A Nanobody Against a RelE/ParE Family Toxin

A lone arginine stands among acidic and nonpolar side chains on the largely helical surface considered here. It belongs to the target, a type II toxin-antitoxin system RelE/ParE family toxin from Aquidulcibacter, or possibly one domain of that protein. The binder is a nanobody (VHH). All structures and binding effects below are computed, and however reasonable they seem, they remain unmeasured predictions.

Target sequence: MKLSWTHQAFGDREAILDHIARDNAIAAVETDDLIVAAVENLLVFPMMGRLGRVAGTRELVVAKSDYIVAYRLADQHQEVVILCVIHGAQQWPEMME

Starting nanobody: QVQLQESGGGLVQAGGSLRLSCAASGSIAEIYRTGWYRQAPGKQRELVAVITRRLELLADSVKGRFTISRDNAKNTVYLQMDSLRPEDTAVYYCNAQLYLGHLQSYWGQGTQVTVSS

Predicted starting complex, target first:
């Protein structure tokens, strides 16, 4: 099983780190660790996320946080592609063009 | 694979300075996040600082005294430690996390920092 992150997804991780670190650098790093751990579960259970708001995508809630990982499966389900990381109340951007 | 090698630890008097280095080799282009952690005897390992491509984060306990930086030409991350206190005494570990989302945290062997009063 292969994993890749889009540039948008990495940018989202850095934005989340920056946002939380204004109050608490330790909490920022812990949240980033939770995001990574959730994504790694997709390497074992690639279909565990719910069907996403955009056709062809899935969404995984990051436990103990307010964040959701949006992803898709590619290469005959041999690859998980992380599209973005969003706050649970945010509208999903159109990443699938 | 990433290999990390720390250096720069030692014995220093309170108020002194040390600069720790974490030299990375192997698949270094895949490193997303490099951090410094420390562990004193009988205590849990704690975060000291983290650096990414755009961010430099410091724990509150060292903010204003420590600085994290990198030299991309040397694939090395530095921890500059100024105004050292006896409570900074610990083994300091470098950690790298990769872009690929494998939770393989690559750790250095650790370097001892001892601050005498």
């Amino acid at each position: 099983m292969k994993l890749s992150w889009t540039h948008q997804a990495f940018g989202d991780r850095e934005a989340i780190l920056d946002h939380i670190a204004r109050d608490n650098a330790i909490a920022a790093v812990e949240t980033d660790d939770l995001i990574v751990a959730a994504v790694e579960n997709l390497l074992v259970f690639p279909m565990m996320g719910r069907l996403g708001r955009v056709a062809g995508t899935r969404e995984l809630v990051v436990a103990k946080s307010d964040y959701i990982v949006a992803y898709r499966l590619a290469d005959q389900h041999q690859e998980v592609v992380i599209l973005c990381v969003i706050h649970g109340a945010q509208q999903w951007p159109e990443m699938m063009e | 694979q990433v290999q990390l090698q720390e250096s720069g630890g030692g014995l220093v008097q309170a108020g002194g300075s040390l600069r720790l280095s974490c030299a990375a080799s192997g698949s270094i282009a895949e490193i997303y996040r490099t951090g410094w952690y420390r562990q004193a005897p009988g205590k849990q390992r704690e975060l000291v600082a983290v650096i990414t491509r755009r961010l430099e984060l410091l724990a509150d306990s060292v903010k204003g005294r420590f600085t994290i930086s990198r030299d991309n030409a040397k694939n090395t991350v530095y921890l500059q430690m100024d105004s050292l206190r006896p409570e900074d005494t610990a083994v300091y570990y470098c950690n790298a996390q990769l872009y690929l989302g494998h939770l393989q945290s690559y750790w250095g062997q650790g370097t001892q920092v001892t601050v005498s009063s």

Residues are numbered sequentially along each chain, without an antibody numbering scheme. In the starting model, the nanobody's CDR1 lies against target Phe10, Arg13, Asp32 and Asp33, while CDR2 covers Glu14, Leu17, Asp18, Ala21 and Val29. CDR3 reaches Phe10, Arg13, Val36, Ala37 and Glu40, and the nanobody's framework Leu47 rests on target Ile26 and Val29. Every replacement is made in the nanobody, and each mutant is compared with the working design, the best so far.

1. The CDR3 replacement Q97R leaves predicted binding about the same. Gln97 hydrogen-bonds to target Arg13, whereas arginine forms a salt bridge with target Asp33 and packs against Val36. Nanobody Leu103 gains target Leu43, but CDR2 loses contacts with target Glu14. Gains and losses apparently cancel, and the starting sequence remains the working design.

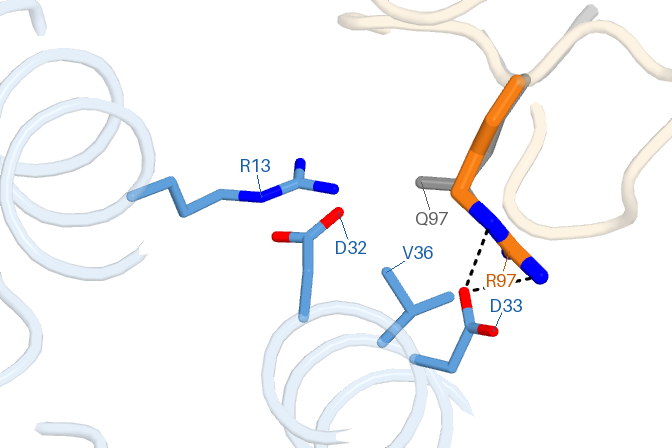
Q97R near target Arg13, Asp32, Asp33 and Val36, with the old side chain gray, the new one orange and target residues blue. The close-ups each come from a single predicted structure, whose polar contacts are dashed; the text follows the consensus of the predictions, so the two can differ.

2. With L103V, also in CDR3, the mutant comes out level in the prediction. Leucine lies against target Val36, Ala37 and Glu40, while the shorter valine makes no lasting contact. In CDR2, Arg54 gains a salt bridge to target Asp18 as Thr52 and Leu55 lose contacts with target Glu14. The leucine's packing seems dispensable in this setting, but the replacement is not adopted.

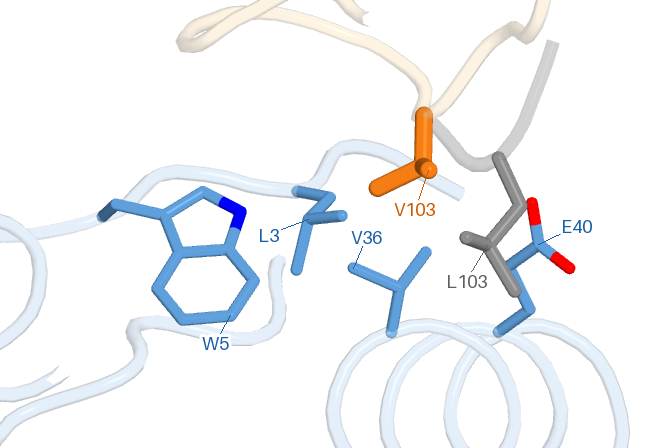
L103V near target Leu3, Trp5, Val36 and Glu40, with the old binder laid onto the new pose.

3. R33L, in CDR1, is predicted to bind more weakly. Arg33 forms salt bridges with target Asp32 and Asp33, although it also sits near the like charge of target Arg13. Leucine removes that repulsion but finds no steady partner. Pairing with two carboxylates is probably worth more than the repulsion costs, and Arg33 stays.

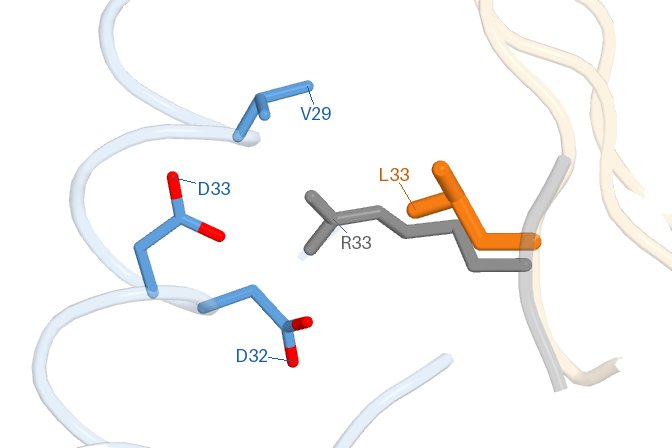
R33L near target Val29, Asp32 and Asp33.

4. The CDR2 mutant T52W comes out far behind in the prediction. Threonine's hydrogen bond to target Glu14 gives way to tryptophan packing on target Leu17, and the whole pose shifts. New polar contacts appear, but nanobody Arg54 and Leu55 stop packing on Glu14, and Tyr32 leaves target Arg13. The indole ring is probably too large for this space.

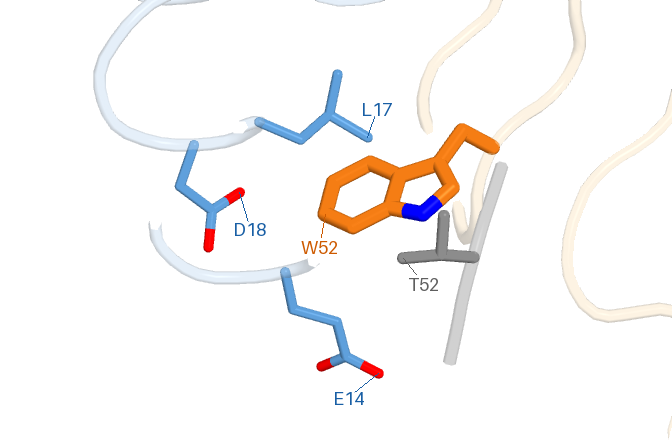
T52W near target Glu14, Leu17 and Asp18.

5. Combining R33V in CDR1 with R53G in CDR2 gives a mutant predicted to bind much worse. No reliable pose emerges, so its contacts cannot be read. Valine cannot form Arg33's salt bridges, while Arg53 only grazes target Glu14 to begin with. Lost charge pairing is a plausible cause, though the flexibility of glycine may also unsettle CDR2.

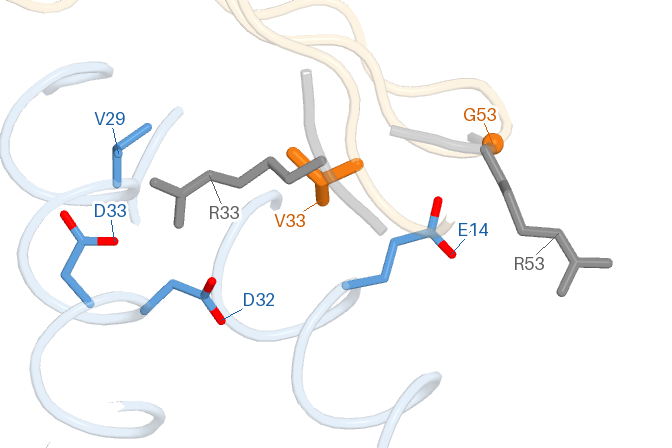
R33V and R53G near target Glu14, Val29, Asp32 and Asp33.

6. L57I, in CDR2, is predicted to bind more tightly. Leucine packs against target Leu17 and Ala21; isoleucine keeps both contacts and adds Ala25. The two side chains are isomers, so the gain presumably comes from shape, with branching nearer the backbone suiting a surface lined by small alanines. This mutant becomes the working design.

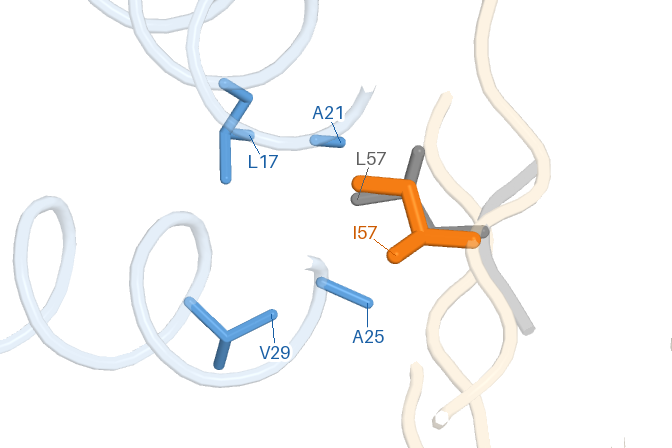
L57I near target Leu17, Ala21, Ala25 and Val29.

7. T34V in CDR1 and S105G in CDR3 together come out ahead in the prediction. Neither position holds a steady contact with the target, before or after. However, nanobody Gln104 now hydrogen-bonds to target Glu40 and packs against it. An indirect adjustment of CDR3 could explain this, although neither replacement can be credited alone. Both enter the working design.

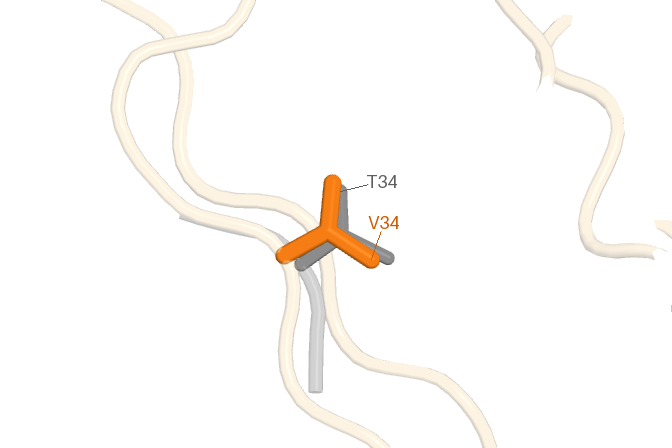
T34V, with no target residue close enough to be drawn.

8. The mutant carrying Y32P in CDR1 and T52S in CDR2 is predicted to bind far more weakly. Serine preserves threonine's hydrogen bond and packing with target Glu14. Proline still touches target Phe10 but lacks tyrosine's contact with Arg13. In CDR3, Tyr99 leaves target Phe10 and Gln104 loses its hydrogen bond to target Glu40. Proline, which constrains the backbone, is the likelier cause, but it is not tested alone.

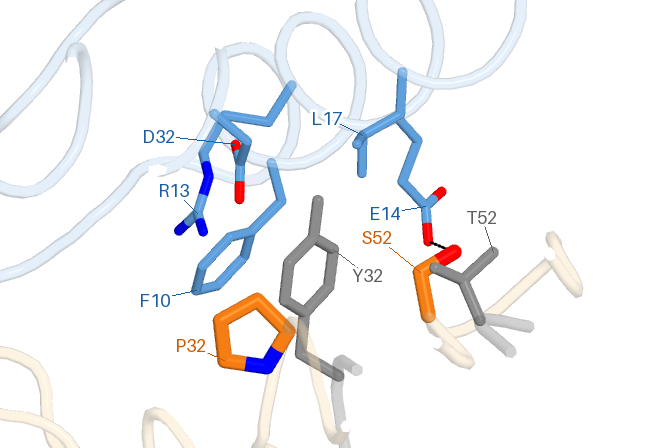
Y32P and T52S near target Phe10, Arg13, Glu14 and Leu17.

9. R54K and L55F, neighbors in CDR2, put the mutant far behind in the prediction. Lysine retains the packing and salt bridge that Arg54 makes with target Glu14 in the working design, but the backbone hydrogen bond is lost. Phenylalanine keeps leucine's contacts with target Leu17 and Asp18 and misses Glu14, to which nanobody Thr52 also loses its bond. Preserving charge and nonpolar character seems insufficient when the loop's fit changes.

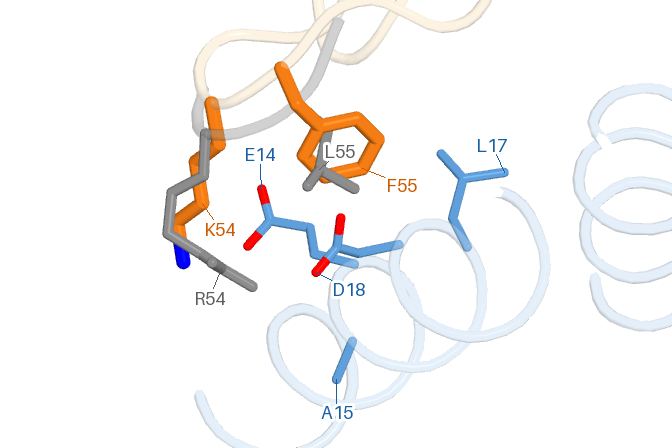
R54K and L55F near target Glu14, Leu17 and Asp18.

10. With R53S and I57V in CDR2, the nanobody is predicted to bind much worse. Serine hydrogen-bonds to target Glu14, as the backbone of Arg53 does in the working design, but nanobody Thr52 and Arg54 lose their polar links to that glutamate. Valine, one carbon smaller than isoleucine, keeps only target Ala25 and gives up Leu17 and Ala21. Either set of losses could account for the result.

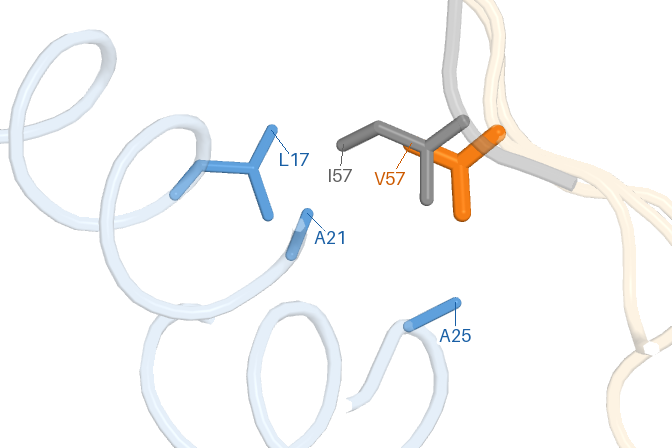
I57V near target Leu17, Ala21 and Ala25.

11. The CDR2 pair R54Y and L55T is predicted to bind much more weakly. Tyrosine packs on target Glu14 without Arg54's salt bridge or backbone hydrogen bond. Threonine touches and hydrogen-bonds to target Asp18 but abandons leucine's contacts with Glu14 and Leu17. Nanobody Tyr32 also gains a bond to target Asp32, yet the new bonds apparently cannot make up for what is lost.

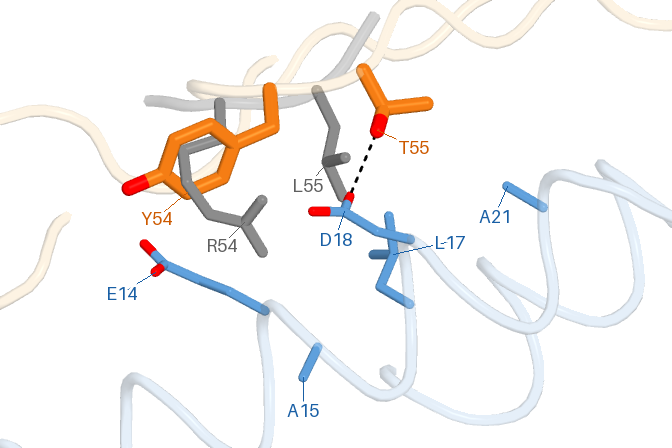
R54Y and L55T near target Glu14, Leu17 and Asp18.

12. L55G alone comes out far behind in the prediction. Leucine spans target Glu14, Leu17 and Asp18, and glycine holds none of them. Nanobody Thr52 and Arg54 lose their hydrogen bonds to Glu14, and Gln104 loses its bond to target Glu40, despite some new contacts elsewhere. This single replacement suggests that Leu55 both covers the target helix and steadies the surrounding loop.

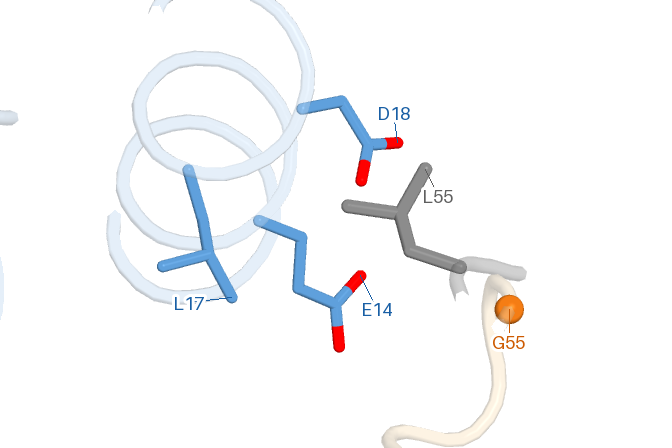
L55G near target Glu14, Leu17 and Asp18.

13. In CDR1, Y32L with R33Y is predicted to bind far worse. Leu32 merely brushes the target, where tyrosine packs on target Phe10 and Arg13. Tyr33 trades arginine's two salt bridges for packing on target Leu17 and Val29. Nanobody Val50 leaves Val29, and CDR2 loses hydrogen bonds to target Glu14. Added nonpolar contact seems a poor substitute for charge pairing, although the replacements cannot be judged separately.

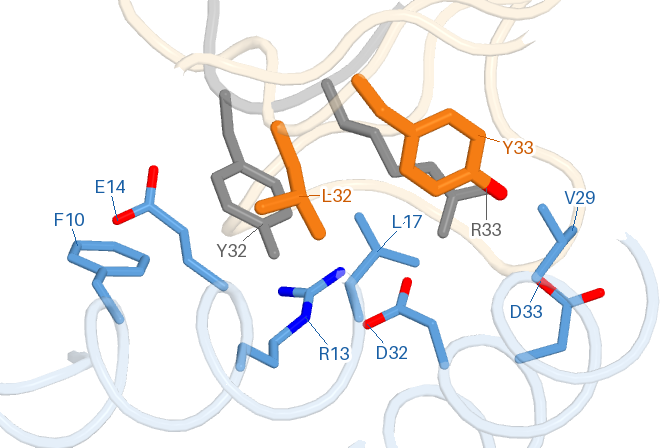
Y32L and R33Y near target Phe10, Arg13, Leu17, Val29, Asp32 and Asp33.

14. R33K in CDR1 with Y99P in CDR3 comes out far behind in the prediction. The mutant has no dependable pose. Lysine keeps the positive charge but lacks the broad guanidinium group suited to pairing with target Asp32 and Asp33. Proline removes the aromatic ring that lies on target Phe10 and may distort CDR3. Whether lysine alone would serve remains open.

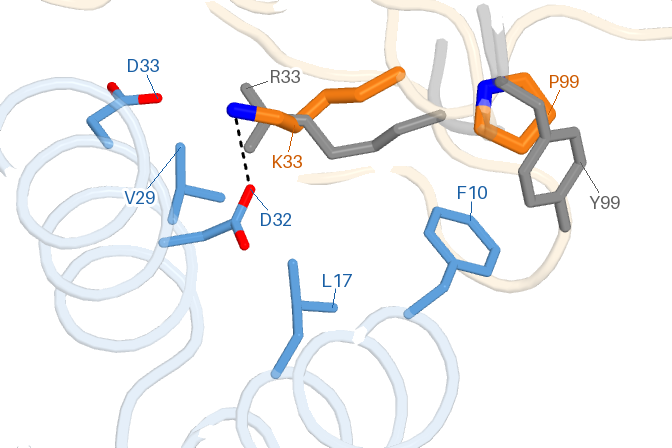
R33K and Y99P near target Phe10, Asp32 and Asp33.

15. The mutant with I31F in CDR1 and T52L in CDR2 is predicted to bind better. Position 31 makes no steady target contact in either form. Leu52 gives up threonine's hydrogen bond but packs on both target Glu14 and Leu17, perhaps fitting where the bulkier tryptophan cannot. Nanobody Tyr32 gains hydrogen bonds to the target backbone at Phe10 and Glu14, while Arg54 loses its packing and salt bridge with Glu14. The credit belongs to the pair, and both join the working design.

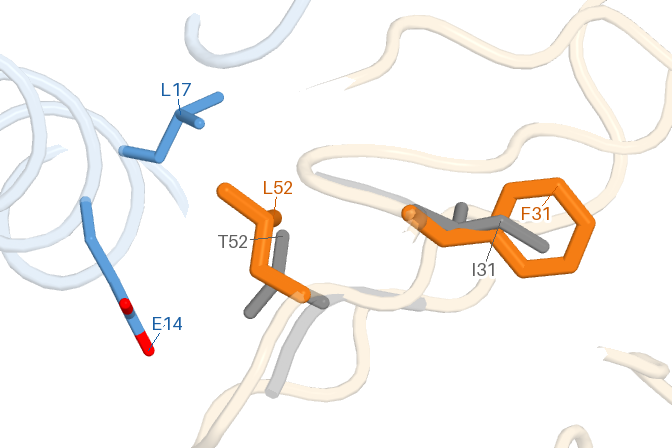
I31F and T52L near target Glu14 and Leu17.

16. L55A in CDR2 with L103Y in CDR3 is predicted to bind far more weakly. Alanine only skims target Asp18, surrendering most of Leu55's packing. Leu103 by now touches target Leu3, Trp5, Val36, Val39 and Glu40, of which tyrosine keeps just Leu3 and Glu40. Nanobody Leu47 and Val50 also lose contacts. The result resembles that of L55G, so the tyrosine's share is uncertain.

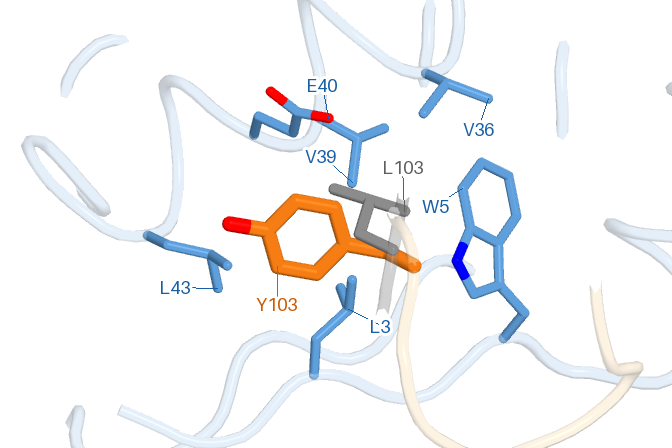
L103Y near target Leu3, Trp5, Val36, Val39 and Glu40.

17. R53Q, in CDR2, makes no appreciable difference to predicted binding. Arginine and glutamine alike only graze target Glu14, which suggests that a positive charge here contributes little. The working design keeps Arg53.

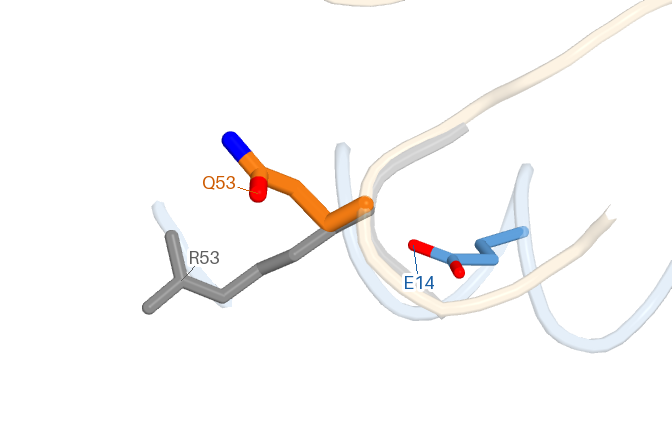
R53Q near target Glu14.

The best design overall is mutant 15, which carries I31F, T34V, T52L, L57I and S105G. Its interface is modelled with confidence, and it is predicted to bind far better than the starting nanobody.

Final nanobody: QVQLQESGGGLVQAGGSLRLSCAASGSIAEFYRVGWYRQAPGKQRELVAVILRRLEILADSVKGRFTISRDNAKNTVYLQMDSLRPEDTAVYYCNAQLYLGHLQGYWGQGTQVTVSS

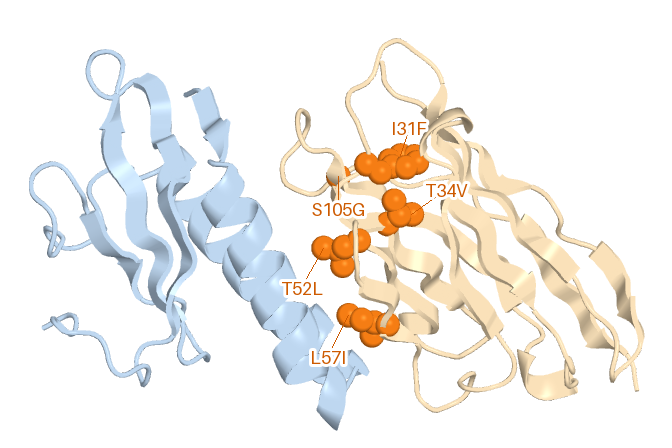
The final complex, with the target pale blue, the nanobody pale orange and side chains that differ from the start shown as orange spheres.

For this target, the predictions favor medium-sized aliphatic side chains in CDR2 around target Leu17. Nanobody Leu55 spans target Glu14 to Asp18, Ile57 extends to target Ala21 and Ala25, and Leu52, introduced alongside Phe31, adds packing. Nanobody Leu47 and Val50 continue this nonpolar surface over target Ile26 and Val29, though neither is varied. Arg54 of the nanobody keeps a backbone hydrogen bond to target Glu14, but its salt bridge appears dispensable.

The models also favor arginine at nanobody position 33, facing target Asp32 and Asp33, and tyrosines at positions 32 and 99 against target Phe10, although those tyrosines are replaced only in double mutants. In CDR3, Gln97 and Gln104 supply hydrogen bonds to target Arg13 and Glu40, and Leu103 covers the patch around target Trp5 and Val36. Nanobody positions 53, 97 and 103 each tolerate the one replacement tested there alone.

The changes to avoid, on these predictions, are loss of the charge at nanobody position 33, a side chain as large as tryptophan at 52, and removal of the leucine at 55. Proline at 32 or 99 also warrants caution, since each appears in a double mutant that comes out far behind.